A single tyrosine stands out among the leucines, isoleucines and methionines that line this mostly helical site on the DUF2507 domain-containing protein. All structures and outcomes here are computed rather than measured, so every effect on binding is a prediction.

Target sequence: MVSTKLLKIDDLKQLHASGAGYDMIRYIGLPDILGKERDTMLYFMGKSLARKFEIETLEDIYSIFSILGWGRLELVKEKKKQLTFHLLDDSIVLRLKGPLDVDFRLEAGFLAEAVQRITERECECQEEIHKRIHQVKFDCFYIE

Starting minibinder, 64 residues: SETIEEIWEILEQMKRVVENGPKDEESKELLNKLDELIARTNDPGIKVDLIAMRLVLEEFIDSH

Computed backbone of the complex, before any changes:
């Protein structure tokens, strides 16, 4: 449930100046509709969205994240059992400093499905928000 | 345009459908509104979010 403080008119005016339409749908509307199941549902919706794209390489994923306004995604570590990505740029800084309670469940689900299609290895993705450095970490773990 | 206000109205209607269960007339009208918005929305991030909203609504209708 979105906190009543985040719905003040003055806060909404700031969202208009910072791309408020996208942020309202993604961080208020979708979670509010989904209710208690939002974390699980957003994750599976992310997987469903990934299936609507032609994805062959990691560069395809980076391009999609940029086009959709999700941020700049970079692979930072590749291990036998996992891939680690960082999500960063000015939009991520603004969202993490802003008044909304943001999540990255949709992006995690998208990434898990996209990586699975590129590697042909089943995987799941876990996100971690690092507020002090304004960064999101995604770990895609292969399931064998 | 007043796209943001239109999206917000749809979100409130969807919340009612989710909370109370889908009704044939309301659900069909809501899907049509979403499809019209998706078609005319040029921002790719907003368009994808609208598609996600449509997926949610379809799931609730189908699982009624």

On the binder's helix 1, I4, I7, W8, L11 and M14 cover the target from G21 to I33, and K15 forms a salt bridge with target D32. On helix 3, binder I46 and D49 meet the tyrosine, target Y22, while P44, V48, I51, M53 and V56 extend the nonpolar contact. Each step mutates the parent sequence, the best binder so far.

Step 1 combines L11K, G45S and M53F, and the design ranks lower. In the parent, binder L11 rests against target G29 and I33, G45 grazes target Y22 and L68, and M53 meets target L30. The variant has no reliable placement. Putting a charge in a nonpolar contact is a plausible cost, but its effect cannot be separated from those of the two larger side chains.

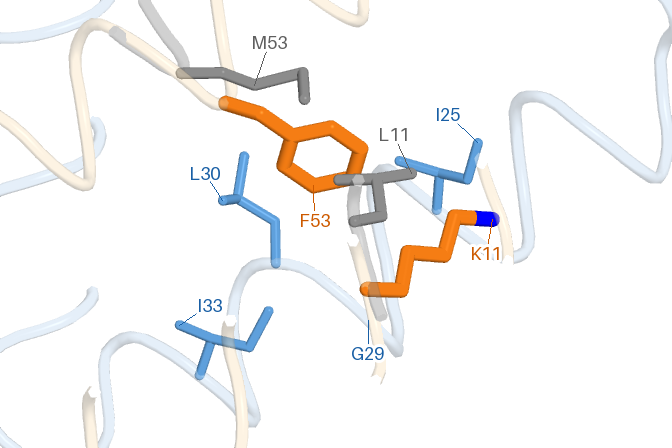
L11K and M53F near target I25, G29, L30 and I33, with old side chains gray, new ones orange and target residues blue. Only one of the repeated predictions is pictured each time, with dashes for its possible hydrogen bonds; a bond that most other predictions lack is treated as absent in the text.

In step 2, G45F alone makes the design less likely to bind, by the model. The glycine, near the start of helix 3, lies just within reach of target Y22 and L68. With phenylalanine the binding geometry becomes uncertain, which suggests that the helix passes too close to the target to admit a ring.

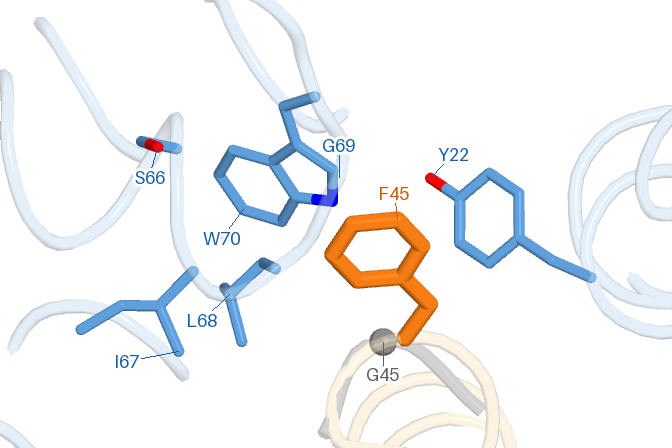
G45F laid onto the parent pose, near target Y22, I67, L68 and W70.

Step 3 introduces V18W, P44L and I46M, and predicted affinity falls. Beforehand, binder V18 brushes target I33, P44 sits against target I67, and I46 fits among target G21, Y22 and I25. The replacements are all nonpolar, yet no dependable complex emerges. Size or shape may be the difficulty, though it is unclear at which position.

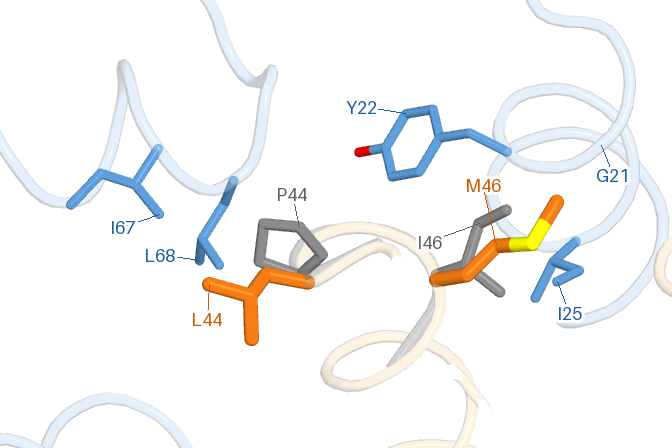
P44L and I46M laid onto the parent pose, with target G21, Y22, I25, I67 and L68.

P44W, G45W and V56I, in step 4, are computed to be unfavorable. Two tryptophans replace small residues facing target I67, Y22 and L68, and isoleucine enlarges a valine that meets target L34 and M45. The model cannot settle on a pose. Crowding at binder position 45 would agree with step 2, although the other mutations may contribute.

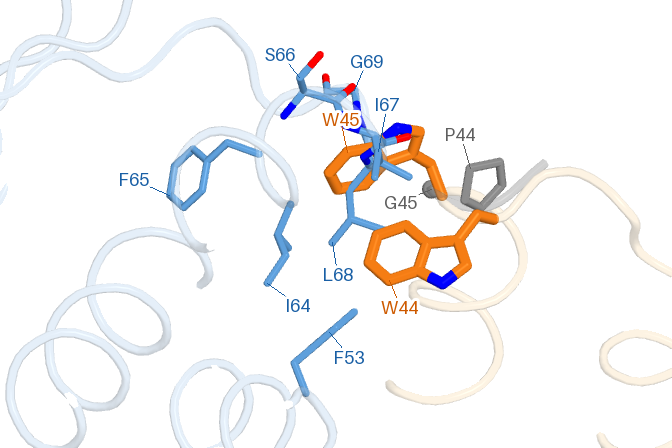
G45W and P44W laid onto the parent pose, near target F53, I64, I67 and L68.

Step 5 makes the single mutation I7L, which is predicted to diminish binding. Binder I7 lies against target I25, and the leucine variant cannot be placed with confidence. Since the two side chains are isomers, the position of the branch may matter to this contact.

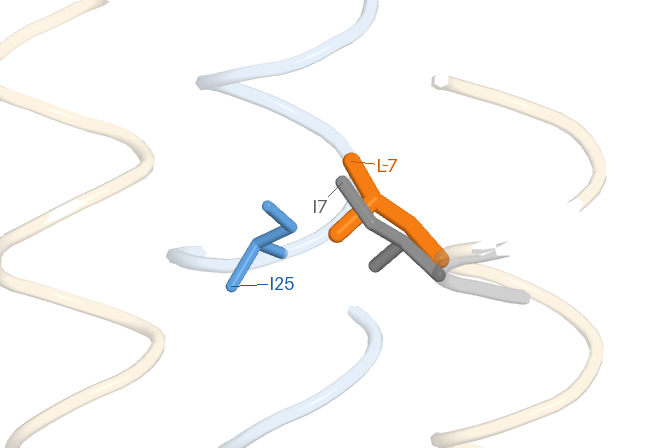
I7L laid onto the parent pose, beside target I25.

With V18I in step 6, predicted affinity is essentially unchanged, and the parent sequence stays. Both residues only skim target I33 from helix 1, so the extra carbon appears to add little. Elsewhere, binder I51 loses contact with target K52.

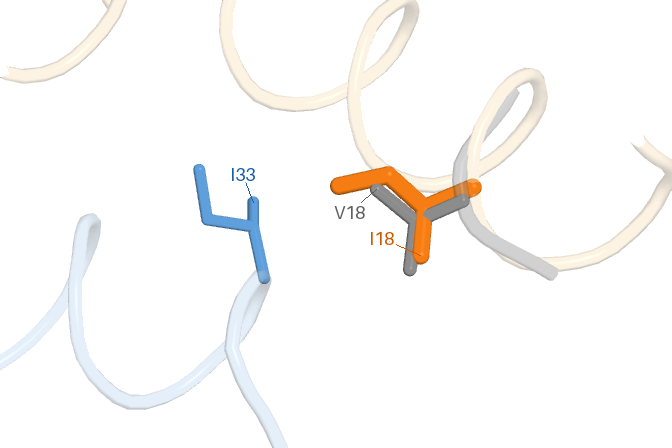
V18I beside target I33, with the parent laid onto the new pose.

Step 7, A52P, ranks lower. Binder A52 sits in the middle of helix 3, in light contact with target L30 and M45, and the variant yields no trustworthy pose. Proline lacks the backbone hydrogen-bond donor that a helix needs, so it probably distorts a segment carrying much of the interface.

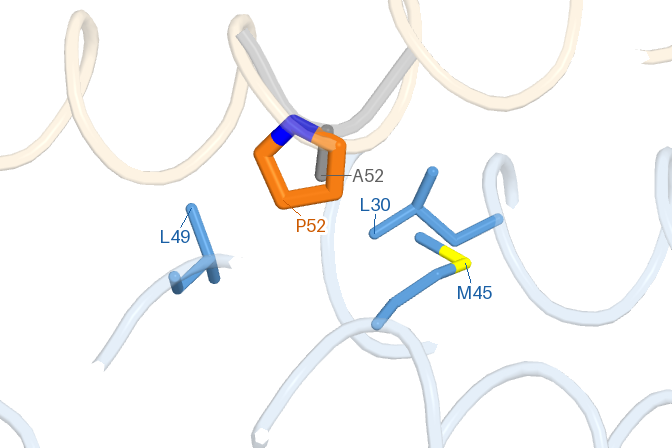
A52P laid onto the parent pose, with target L30, M45 and L49.

Step 8 makes L55D, and predicted affinity rises sharply. The leucine, late in helix 3, hardly reaches target S48, whereas the aspartate forms a salt bridge with target K52. An underused nonpolar group thus gives way to a complementary charge, which likely explains much of the gain. Binder D49 also trades contacts with target Y22 and I25 for contact with L30 and a salt bridge with R26. Binder L11 gains target I25, and binder I46 loses target G21. L55D enters the parent sequence.

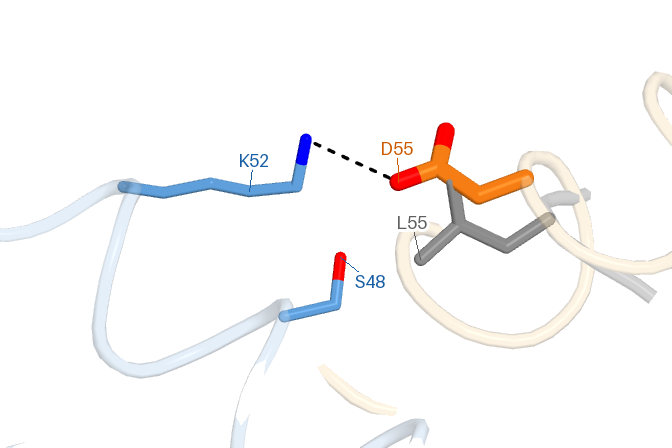
L55D with target S48 and K52.

N32D, in step 9, leaves the ranking about level and is not kept. This position is on binder helix 2, and neither residue makes a lasting contact with the target, so the new charge has no evident partner there.

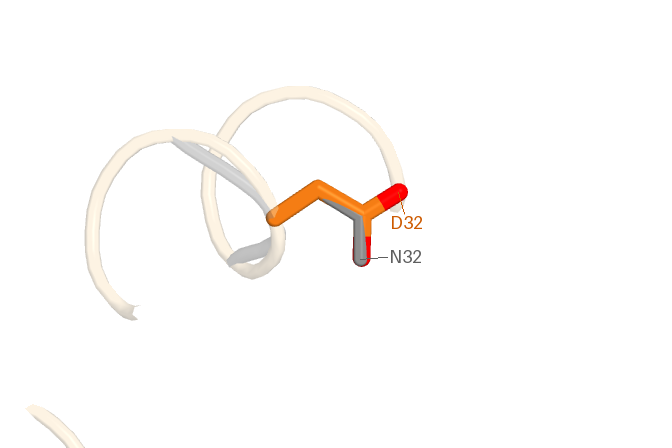
N32D with the parent laid onto the new pose and no target residue close enough to draw.

Step 10, G45A, is computed to be strongly unfavorable. Alanine presses against target Y22 and L68, which glycine only grazes. Meanwhile, binder L11 loses target I25, D49 loses target L30, and M53 loses target I33. Even a methyl group seems to act as a wedge here, making a local contact at the expense of the wider fit.

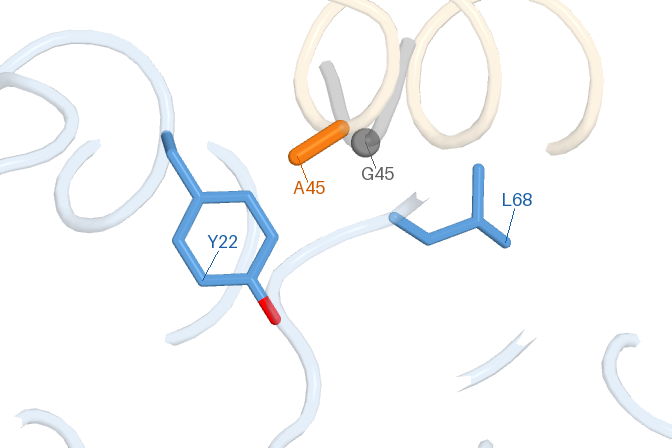
G45A with target Y22 and L68.

Step 11 brings D43L, P44N and D55E, leaving the design much less likely to bind, by the model. In the parent, binder loop residue D43 lightly touches target Y22, P44 meets target I67, and D55 pairs with target K52. The variant's placement is too uncertain to show new contacts. Aspartate and proline often stabilize the start of a helix, so losing both might unsettle helix 3, but the longer acid could also be responsible.

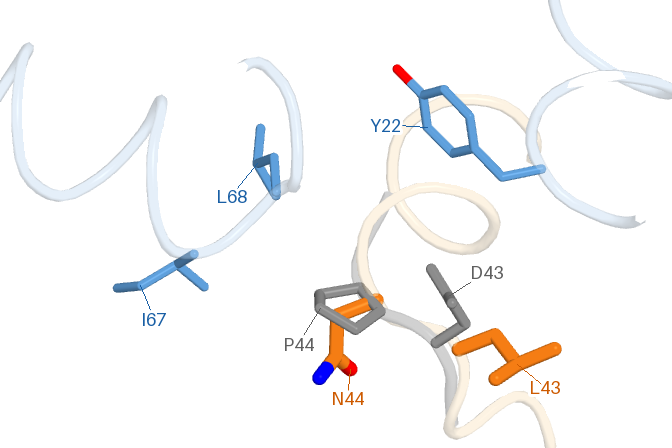
P44N and D43L laid onto the parent pose, with target Y22, I67 and L68.

With L11F, K15E and A52L in step 12, predicted affinity falls. Binder L11 meets target I25 and I33, while phenylalanine spreads over target M24, I25, I28 and G29. Binder position 52 keeps target M45 and exchanges target L49 for L30 and L106. K15E removes the salt bridge with target D32, whose charge glutamate would tend to repel. The pose shifts, bringing binder D49 and L50 onto target I25 but taking binder W8 off target I28 and G29. The new packing apparently fails to offset the losses.

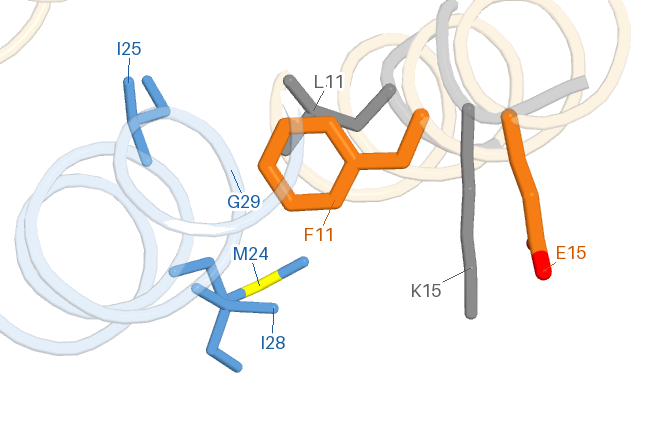
L11F and K15E near target M24, I25, I28 and G29, with the parent laid onto the new pose.

Step 13 combines I4V, K15R and D55E, and ranks far lower. Binder position 4 moves from target G21 to M24. Arginine loses the salt bridge with target D32 and merely brushes target I33, while glutamate keeps the bridge to target K52. Binder L11 and I46 both lose target I25. Preserving charge and polarity evidently does not ensure the same fit, though no single mutation can be blamed.

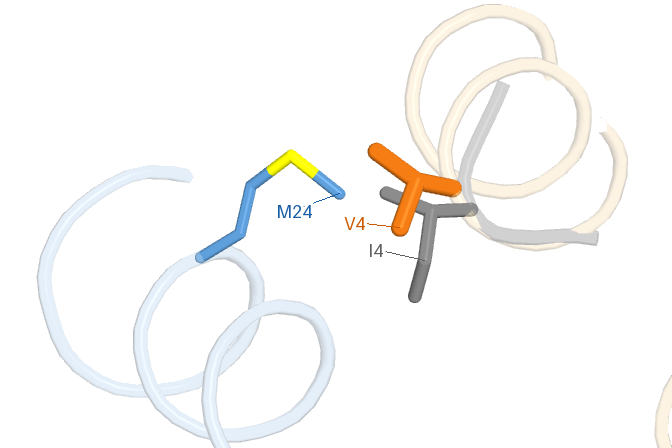
I4V beside target M24, with the parent laid onto the new pose.

T3N, N42Q and D49L, in step 14, are together predicted to boost binding. Binder position 49 gives up its salt bridge with target R26 and its contact with L30, and as leucine lies against target Y22, I25 and R26, a largely nonpolar surface that plausibly suits it. In the binder's loop, Q42 gains a backbone-to-backbone hydrogen bond with target H16, where N42 has no stable contact, and D43 gains hydrogen bonds with target S18. Binder position 3 stays unengaged, and some packing by A52 and M53 is lost. The leucine, the loop or both may explain the gain, and all three mutations carry forward.

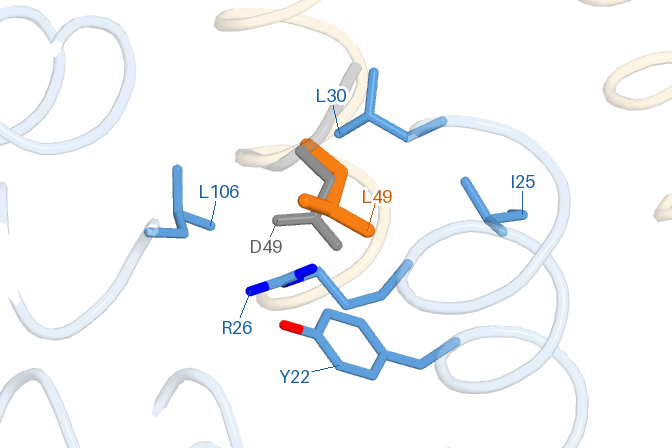
D49L among target Y22, I25, R26, L30 and L106, with the parent laid onto the new pose.

Step 15 applies I46V, V48A and R54Y, a set computed to be unfavorable. The shorter binder V46 keeps target Y22 but loses I25. Binder A48 still reaches target L49 and L68, with less side chain to bury. Binder R54 makes slight contact with target S3, and tyrosine finds no regular partner. Thinner nonpolar packing along helix 3 is a reasonable explanation.

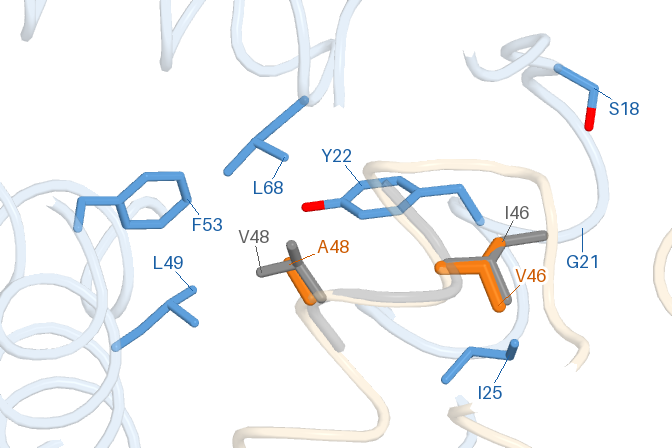
V48A and I46V with target Y22, I25, L49 and L68.

With E36D, L37Y and P44A in step 16, predicted affinity rises, and all three are kept. The two helix 2 positions have no consistent target contact before or after. Binder P44 touches target L12, L15, H16, A17 and I67, whereas alanine rests on target L15 and makes a backbone hydrogen bond with target H16. Unlike proline, alanine has an amide hydrogen to donate, which may be the benefit, although effects within helix 2 cannot be excluded. Elsewhere, binder I7 gains target M24 and M53 gains target I25, while binder I4, W8 and L11 shed some packing.

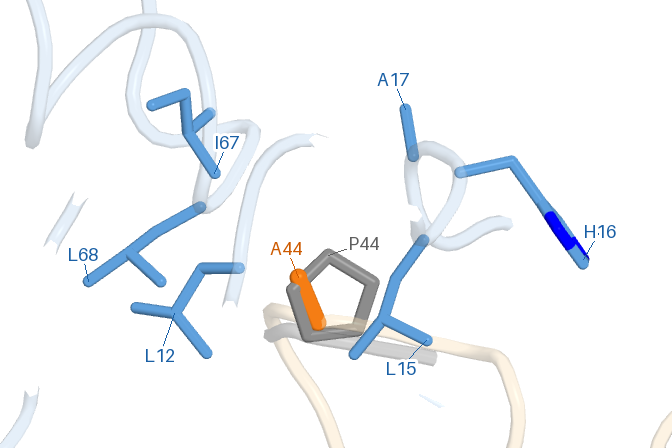
P44A with target L12, L15, H16, A17, I67 and L68.

The best design comes from step 16 and ranks far higher than the start. It carries T3N, E36D, L37Y, N42Q, P44A, D49L and L55D.

Final sequence: SENIEEIWEILEQMKRVVENGPKDEESKELLNKLDDYIARTQDAGIKVLLIAMRDVLEEFIDSH

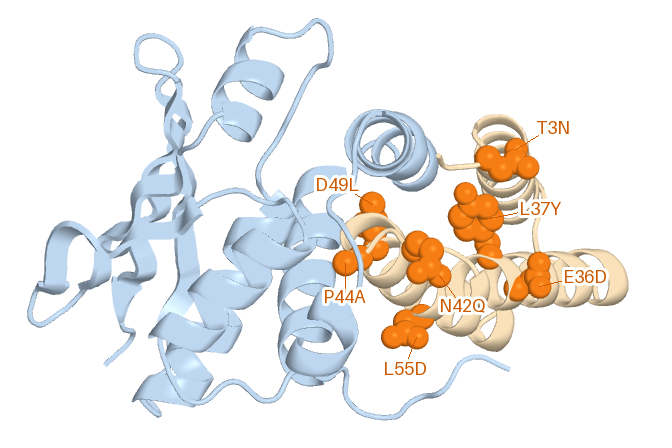
The final complex, with the target pale blue, the binder pale orange and side chains that differ from the start as orange spheres.

The predictions favor a closely fitted nonpolar center with polar contacts at its edges. Binder I4, I7, W8, L11 and M14 on helix 1, with I46, L49, L50 and M53 on helix 3, cover the target from G21 to I33. Binder V48 reaches target L12, L49 and L68, and V56 meets target M45. At the edges, the model prefers aspartate at binder position 55 opposite target K52, the one gain traced to a single mutation, and the best design retains lysine at 15 opposite target D32. Binder positions 42 to 44 hydrogen-bond to the target's loop at H16 and S18. Alanine at 44 and leucine at 49 both look suitable, though their support comes from combined mutations.

The predictions also favor keeping glycine at binder position 45, where even alanine is costly, and isoleucine at 7, and they argue against proline at 52. On the less direct evidence of combined mutations, they discourage a charge at 11, smaller side chains at 46 and 48, and replacing binder K15 or D55, even with a residue of the same charge.